Q: The target is gamma-glutamylcyclotransferase from Methylosinus: MPLYFAYGANMDVAAMAVRCPHSRPLGLGRLARYRFAILETGYATVAPDARAQVHGLLYDLAVADVPALDRYEEIGRRLYRKVVQPVLRAPVGSARALVYIGTSTREGPAAPGYVENIVASARALGLPAAYIAFLESHAPNAQQRMSRR

The starting minibinder is: MSPKEKAELAGLAIKTVAEAYASLPGLSEEAGKAIVQNYVKSDLFRGQLRKMSDEELRELVRDLEASPYGGKKAVQVVIEAVREELRRRAEQ

Predicted complex (target, then binder):
Amino acid sequence: MPLYFAYGANMDVAAMAVRCPHSRPLGLGRLARYRFAILETGYATVAPDARAQVHGLLYDLAVADVPALDRYEEIGRRLYRKVVQPVLRAPVGSARALVYIGTSTREGPAAPGYVENIVASARALGLPAAYIAFLESHAPNAQQRMSRR
Amino acid sequence: MSPKEKAELAGLAIKTVAEAYASLPGLSEEAGKAIVQNYVKSDLFRGQLRKMSDEELRELVRDLEASPYGGKKAVQVVIEAVREELRRRAEQ
Repeated sequence: MPLYFAYGANMDVAAMAVRCPHSRPLGLGRLARYRFAILETGYATVAPDARAQVHGLLYDLAVADVPALDRYEEIGRRLYRKVVQPVLRAPVGSARALVYIGTSTREGPAAPGYVENIVASARALGLPAAYIAFLESHAPNAQQRMSRR
Repeated sequence: MSPKEKAELAGLAIKTVAEAYASLPGLSEEAGKAIVQNYVKSDLFRGQLRKMSDEELRELVRDLEASPYGGKKAVQVVIEAVREELRRRAEQ
């Protein structure tokens, strides 16, 4: 069964269990040399960044669930591509995992409520406080307040 | 999808959530318990239970008790929540 690294909406284990009912979360992971970003479409991607890492959740993705996951990502099919990347595992080790990465590099404001839901999942998983604050800075209201100078 | 298939998937999802938060490396048992306590209060969980018959709920409890993680606090919270729903239905 392939491994899958979730860094956005699919960090919500309950929602993911509905999408991919035969798949199980395995543990926390980190995708080195990438940073979390919001595409102009309003949804998450990861972009190359030698000084950053992305925190997320590894899943044991059941073969039976691959079509459902690909379909969930299909709305953004022209906007995302599926790649295999090494992911560092907590507390130790690494594994190759599927990652959905945006094909565009243009950033923009997040869809309403989207970042807030990702932040809620990150808090539930106990991701580092500094990383959660970084995610929060991508919310439309936070960006609006930051840019009002 | 048939009602029976919807009930089966709902039960599988509940079990997956319970076992995930009982077993994820790097997640403390107390953190897993707290997360599941919020989950069992959610509209999502309530909707999943509504898809399941009394017998399907009893089967879910048996499956969770038989889980390798059945002794973990997160799984026990879900077992208790499903048992509470069964008691509520029996009082109707």

A: Every structure and outcome here reflects a computed prediction of the interface, not a laboratory measurement.

Q: What do the binder mutations Y21F and L44F do in round 1?

A: The design is predicted to bind far worse than the start, our initial reference. Binder Tyr21 in helix 1 and Leu44 in helix 3 originally rest on target Val13 and Ala14, respectively. The mutant cannot be placed reliably, and neither mutation can be blamed alone.

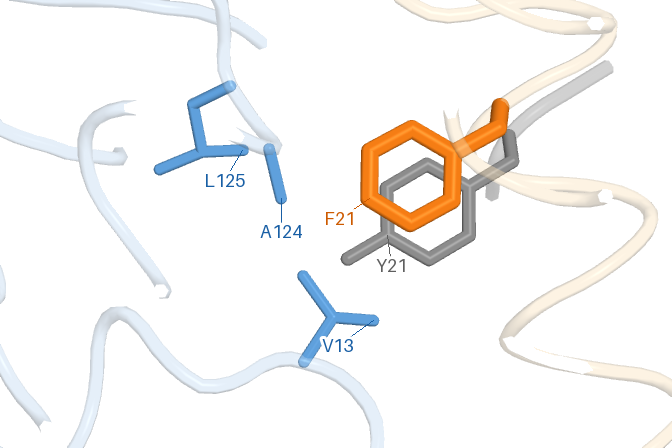
Y21F beside target Val13, Ala124 and Leu125, with the old side chain gray, the new one orange and target residues blue. Throughout, dashed lines are the polar contacts of just the one model drawn; the text counts only contacts that most of the models share.

Q: And L12V in round 2?

A: It ranks lower. Binder Leu12, in helix 1, lies against target Pro21 and His22, whereas valine only grazes Pro21. The shorter side chain probably lacks the reach for this loop.

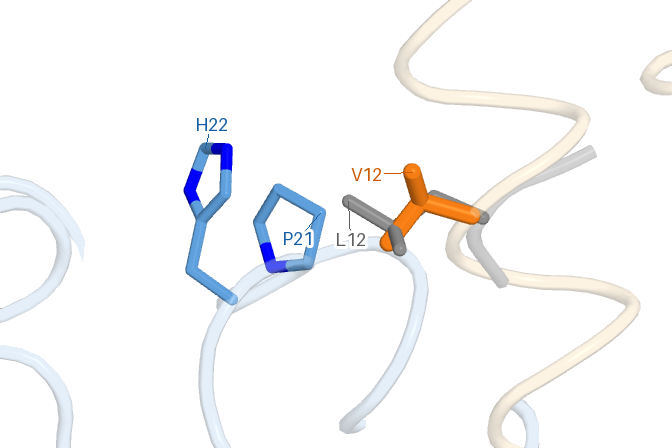
L12V near target Pro21 and His22.

Q: What about L24V in round 3?

A: It brings a large predicted loss. Leu24, in a binder loop, contacts Leu57 on a target strand. With valine the binding arrangement becomes uncertain, suggesting that being hydrophobic is not enough without leucine's length or shape.

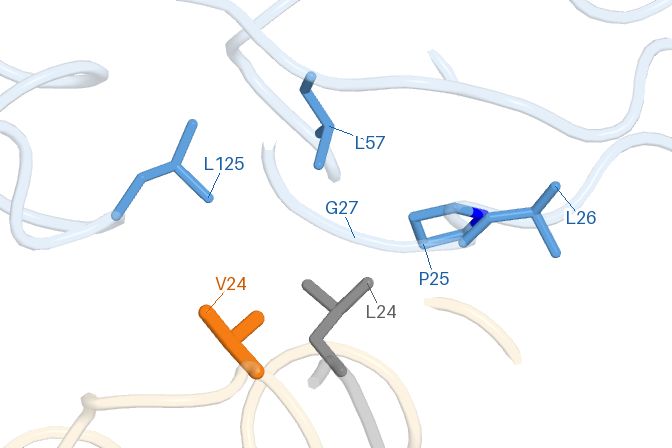
L24V near target Pro25, Leu26 and Leu57.

Q: How does Y21V fare in round 4?

A: It is predicted to be very harmful. No dependable pose remains, perhaps because valine cannot fill the space that the binder's tyrosine ring occupies against target Val13.

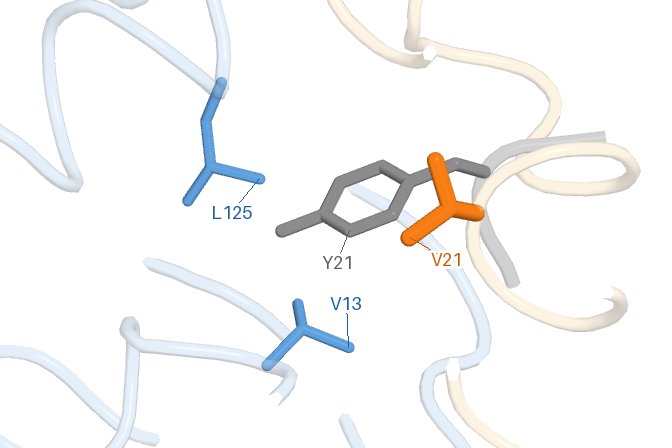
Y21V beside target Val13 and Leu125.

Q: Round 5 pairs L24E with L27F. What happens?

A: The pair ranks far lower. In the reference, binder Leu24 meets target Leu57, while its loop neighbor Leu27 brushes target Ala124 and Leu125. The mutant's placement is unresolved. A charge on this nonpolar patch may be costly, though the phenylalanine could also contribute.

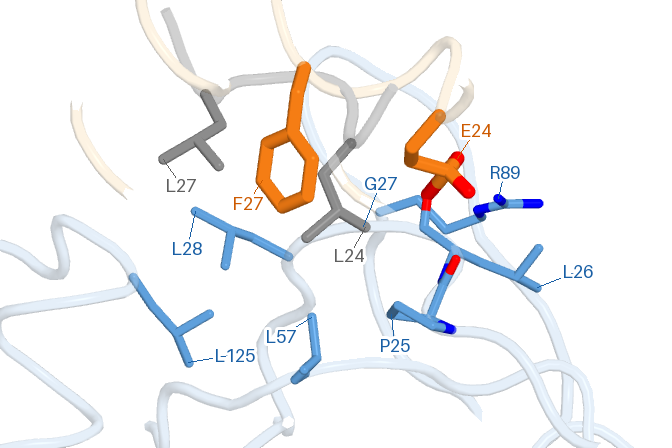
L24E and L27F near target Leu26, Leu57 and Leu125.

Q: What about K6R with L12R in round 6?

A: This design is predicted to bind better and becomes the reference. Binder Arg12 keeps leucine's contacts with target Pro21 and His22, plausibly through its long hydrocarbon stem. Binder position 6, also in helix 1, has no consistent partner before or after. The contacts do not explain the gain.

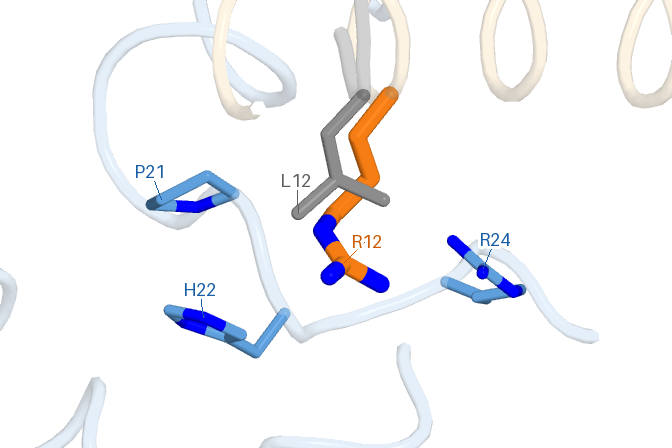
L12R near target Pro21, His22 and Arg24.

Q: And L9I with A13W in round 7?

A: They are predicted to be strongly deleterious. In binder helix 1, Leu9 touches target Pro21 and Ala13 sits against target Ala17. The mutant has no trustworthy pose. Tryptophan may crowd a close approach between helices, but its effect is not isolated.

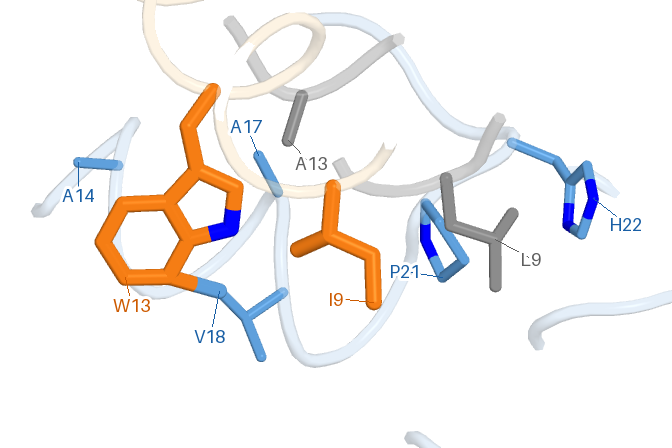
A13W and L9I near target Ala17, Val18 and Pro21.

Q: Round 8 brings Y39H and G47E. How do they compare?

A: They give a predicted gain, and both join the reference. Binder Tyr39, in helix 2, leans on target Ala14, which histidine only skims. Position 47 in binder helix 3 makes no lasting target contact as either residue, so the contacts leave this gain unexplained.

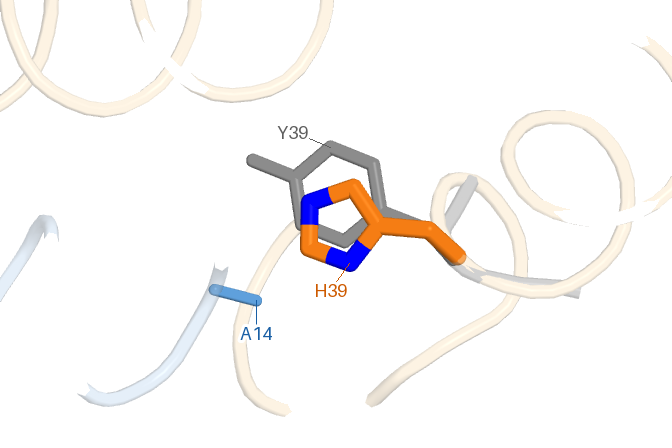
Y39H beside target Ala14.

Q: What does Y21I do in round 9?

A: It ranks far lower. The binder's tyrosine contact with target Val13 gives way to an uncertain pose. As with valine, a branched aliphatic side chain seems a poor substitute for the phenolic ring.

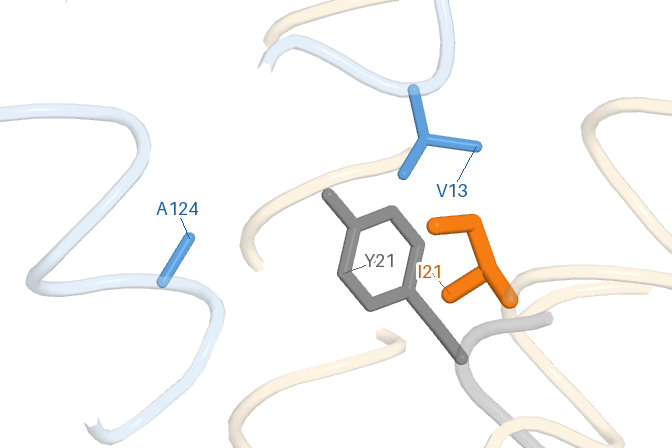
Y21I beside target Val13 and Ala124.

Q: And I35T in round 10?

A: It is predicted to be beneficial and enters the reference. Binder Thr35, in helix 2, retains isoleucine's packing against target Ala124 and adds a hydrogen bond to that residue's backbone. Threonine offers similar branching plus a hydroxyl, which probably accounts for the gain.

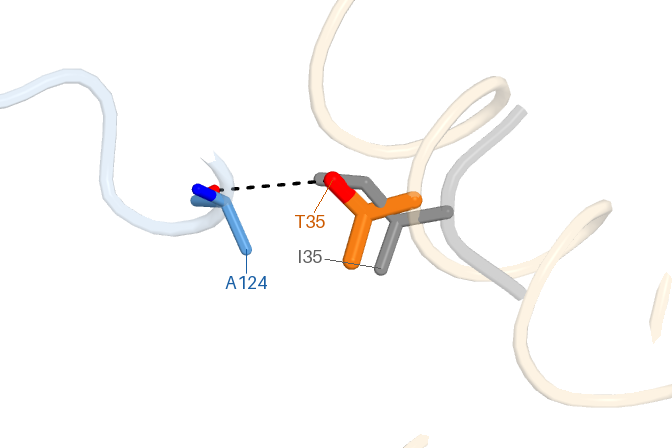
I35T beside target Ala124.

Q: What follows from V17P with T35I in round 11?

A: A large predicted loss follows, with no reliable placement. Binder Val17 normally covers target Val13 and Ala14, and proline there may distort binder helix 1. Isoleucine also removes the hydroxyl available to target Ala124, so either mutation could matter.

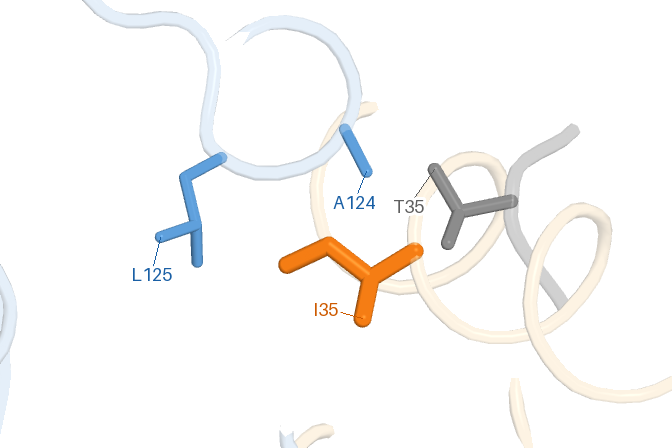
T35I near target Ala124 and Leu125.

Q: How about L24S in round 12?

A: It is predicted to bind much worse. In the current reference, binder Leu24 nestles against target Pro25, Leu26 and Leu57, but serine, apparently too small and polar, holds none of them. Binder Thr16 picks up target Pro25, while binder Arg12 loses target Pro21 and binder Thr35 loses its hydrogen bond.

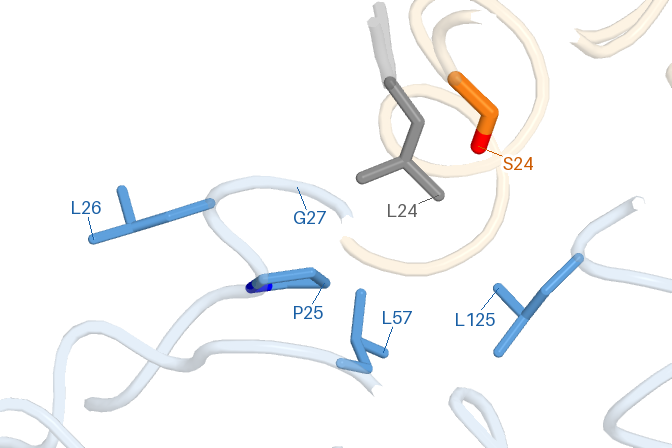
L24S near target Pro25, Leu26 and Leu57.

Q: Round 13 combines L27F and L44I. What is the result?

A: The design ranks lower. Both binder positions keep their target partners: Leu125 for position 27, and Ala14 and Val18 for position 44. Binder Thr16 gains a hydrogen bond to target Arg24, but binder Thr35 loses its own, and binder Arg12 and Ala20 leave target Pro21 and Pro25, respectively. The new shapes may shift how the binder sits.

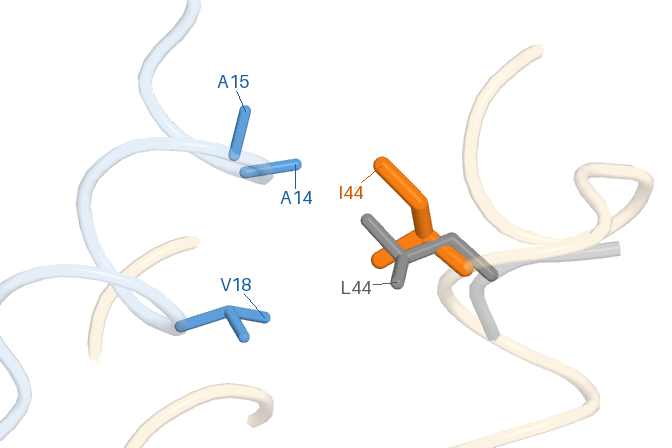
L44I near target Ala14, Ala15 and Val18.

Q: And A13I with L27F in round 14?

A: They are predicted to be very harmful. Binder Ile13 reaches target Val18 as well as Ala17, and binder Phe27 reaches target Ala124 as well as Leu125. Yet binder Arg12 and Thr16 lose target Pro21 and Ala17, respectively, as though added bulk lifts helix 1 away.

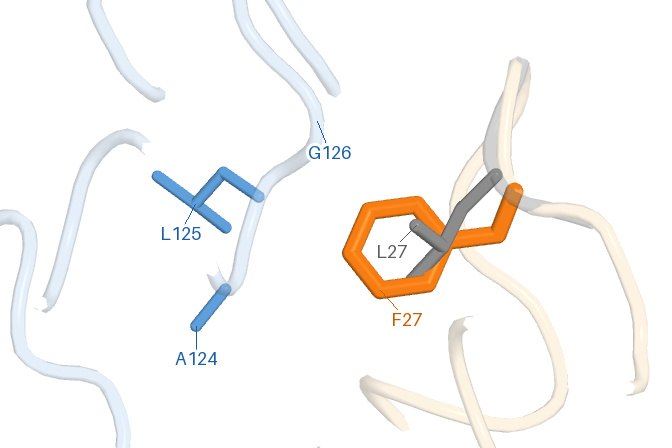
L27F near target Ala124, Leu125 and Gly126.

Q: What does V17L do in round 15?

A: It gives a predicted loss. Binder Leu17 keeps target Ala14 but drops Val13, and the hydrogen bond from binder Thr35 disappears. Compact valine seems to fit this target helix more closely.

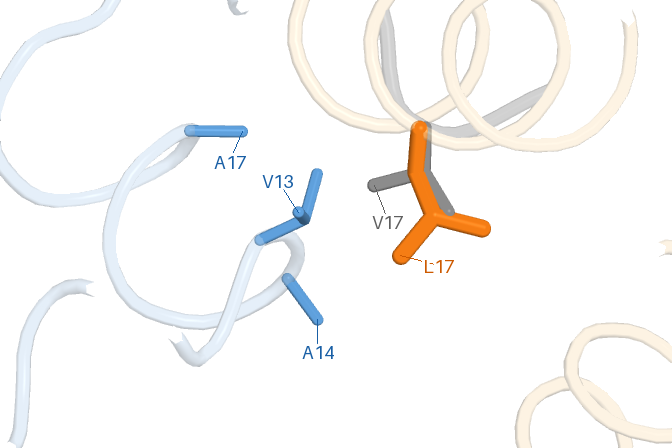
V17L near target Val13, Ala14 and Ala17.

Q: How do R12K and T35I fare in round 16?

A: They rank far lower. Binder Lys12 only brushes target Pro21 and His22, suggesting that charge alone does not reproduce arginine's fit. Binder Ile35 touches target Ala124 without the hydrogen bond, and binder Ala20 loses target Pro25. Each mutation's share is unknown.

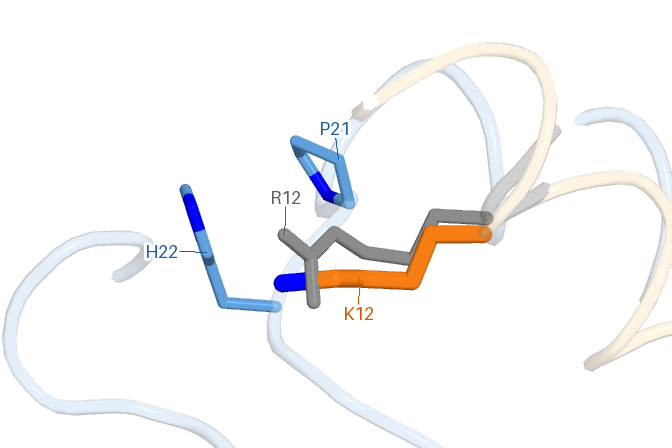
R12K beside target Pro21 and His22.

Q: And V17N with Y21G in round 17?

A: The design is predicted to bind far worse. Both binder positions lose target Val13: Asn17 retains only target Ala14, and Gly21 has no stable partner. New contacts from binder Ala13 to target Val18 and binder His39 to target Ala14 apparently cannot replace that hydrophobic cover.

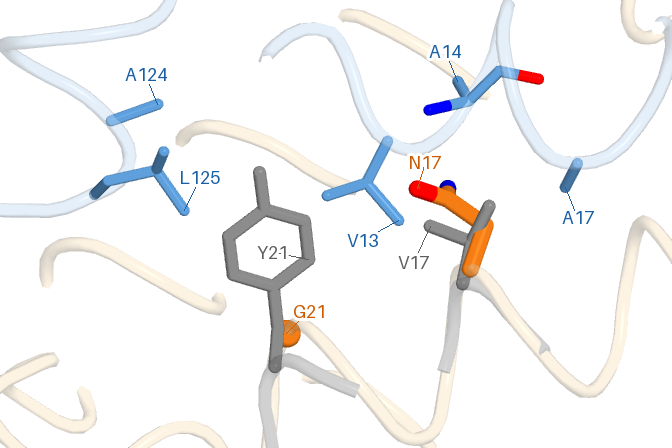
V17N and Y21G near target Val13, Ala14 and Leu125.

Q: Which design is best overall?

A: The round 10 design, carrying K6R, L12R, I35T, Y39H and G47E, ranks far higher than the start and has a confidently predicted interface: MSPKERAELAGRAIKTVAEAYASLPGLSEEAGKATVQNHVKSDLFREQLRKMSDEELRELVRDLEASPYGGKKAVQVVIEAVREELRRRAEQ

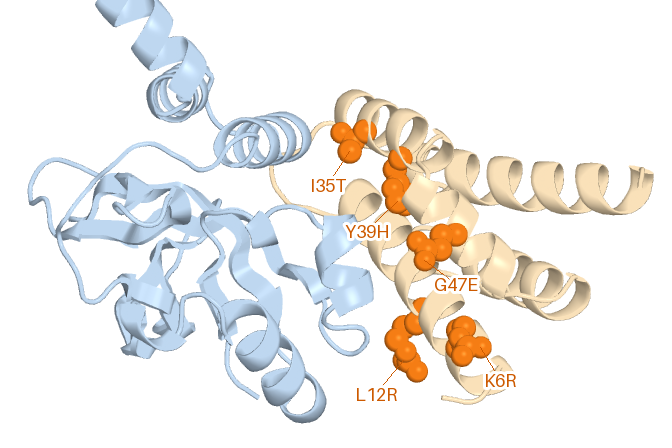
The final complex, with the target pale blue, the binder pale orange and side chains that differ from the start as orange spheres.

Q: What does this target want from a binder?

A: The predictions favor a closely fitted, mostly nonpolar surface. In binder helix 1, that means compact Val17 and aromatic Tyr21 over target Val13, small Ala13 and Thr16 against target Ala17, and Ala20 on target Pro25. Binder Leu9 and the long Arg12 meet target Pro21, although arginine's advantage appears only alongside K6R.

Elsewhere, they favor binder Leu24 on target Pro25, Leu26 and Leu57, binder Leu27 on target Leu125, and binder Leu44 on target Ala14 and Val18. The one isolated predicted gain is binder Thr35, which hydrogen-bonds to the backbone of target Ala124.

They disfavor valine at binder position 12, leucine at 17, valine or isoleucine at 21, and shorter or polar residues at 24. Paired mutations also caution against proline at 17 and extra bulk at 13 or 27, where new local contacts can come at the expense of others.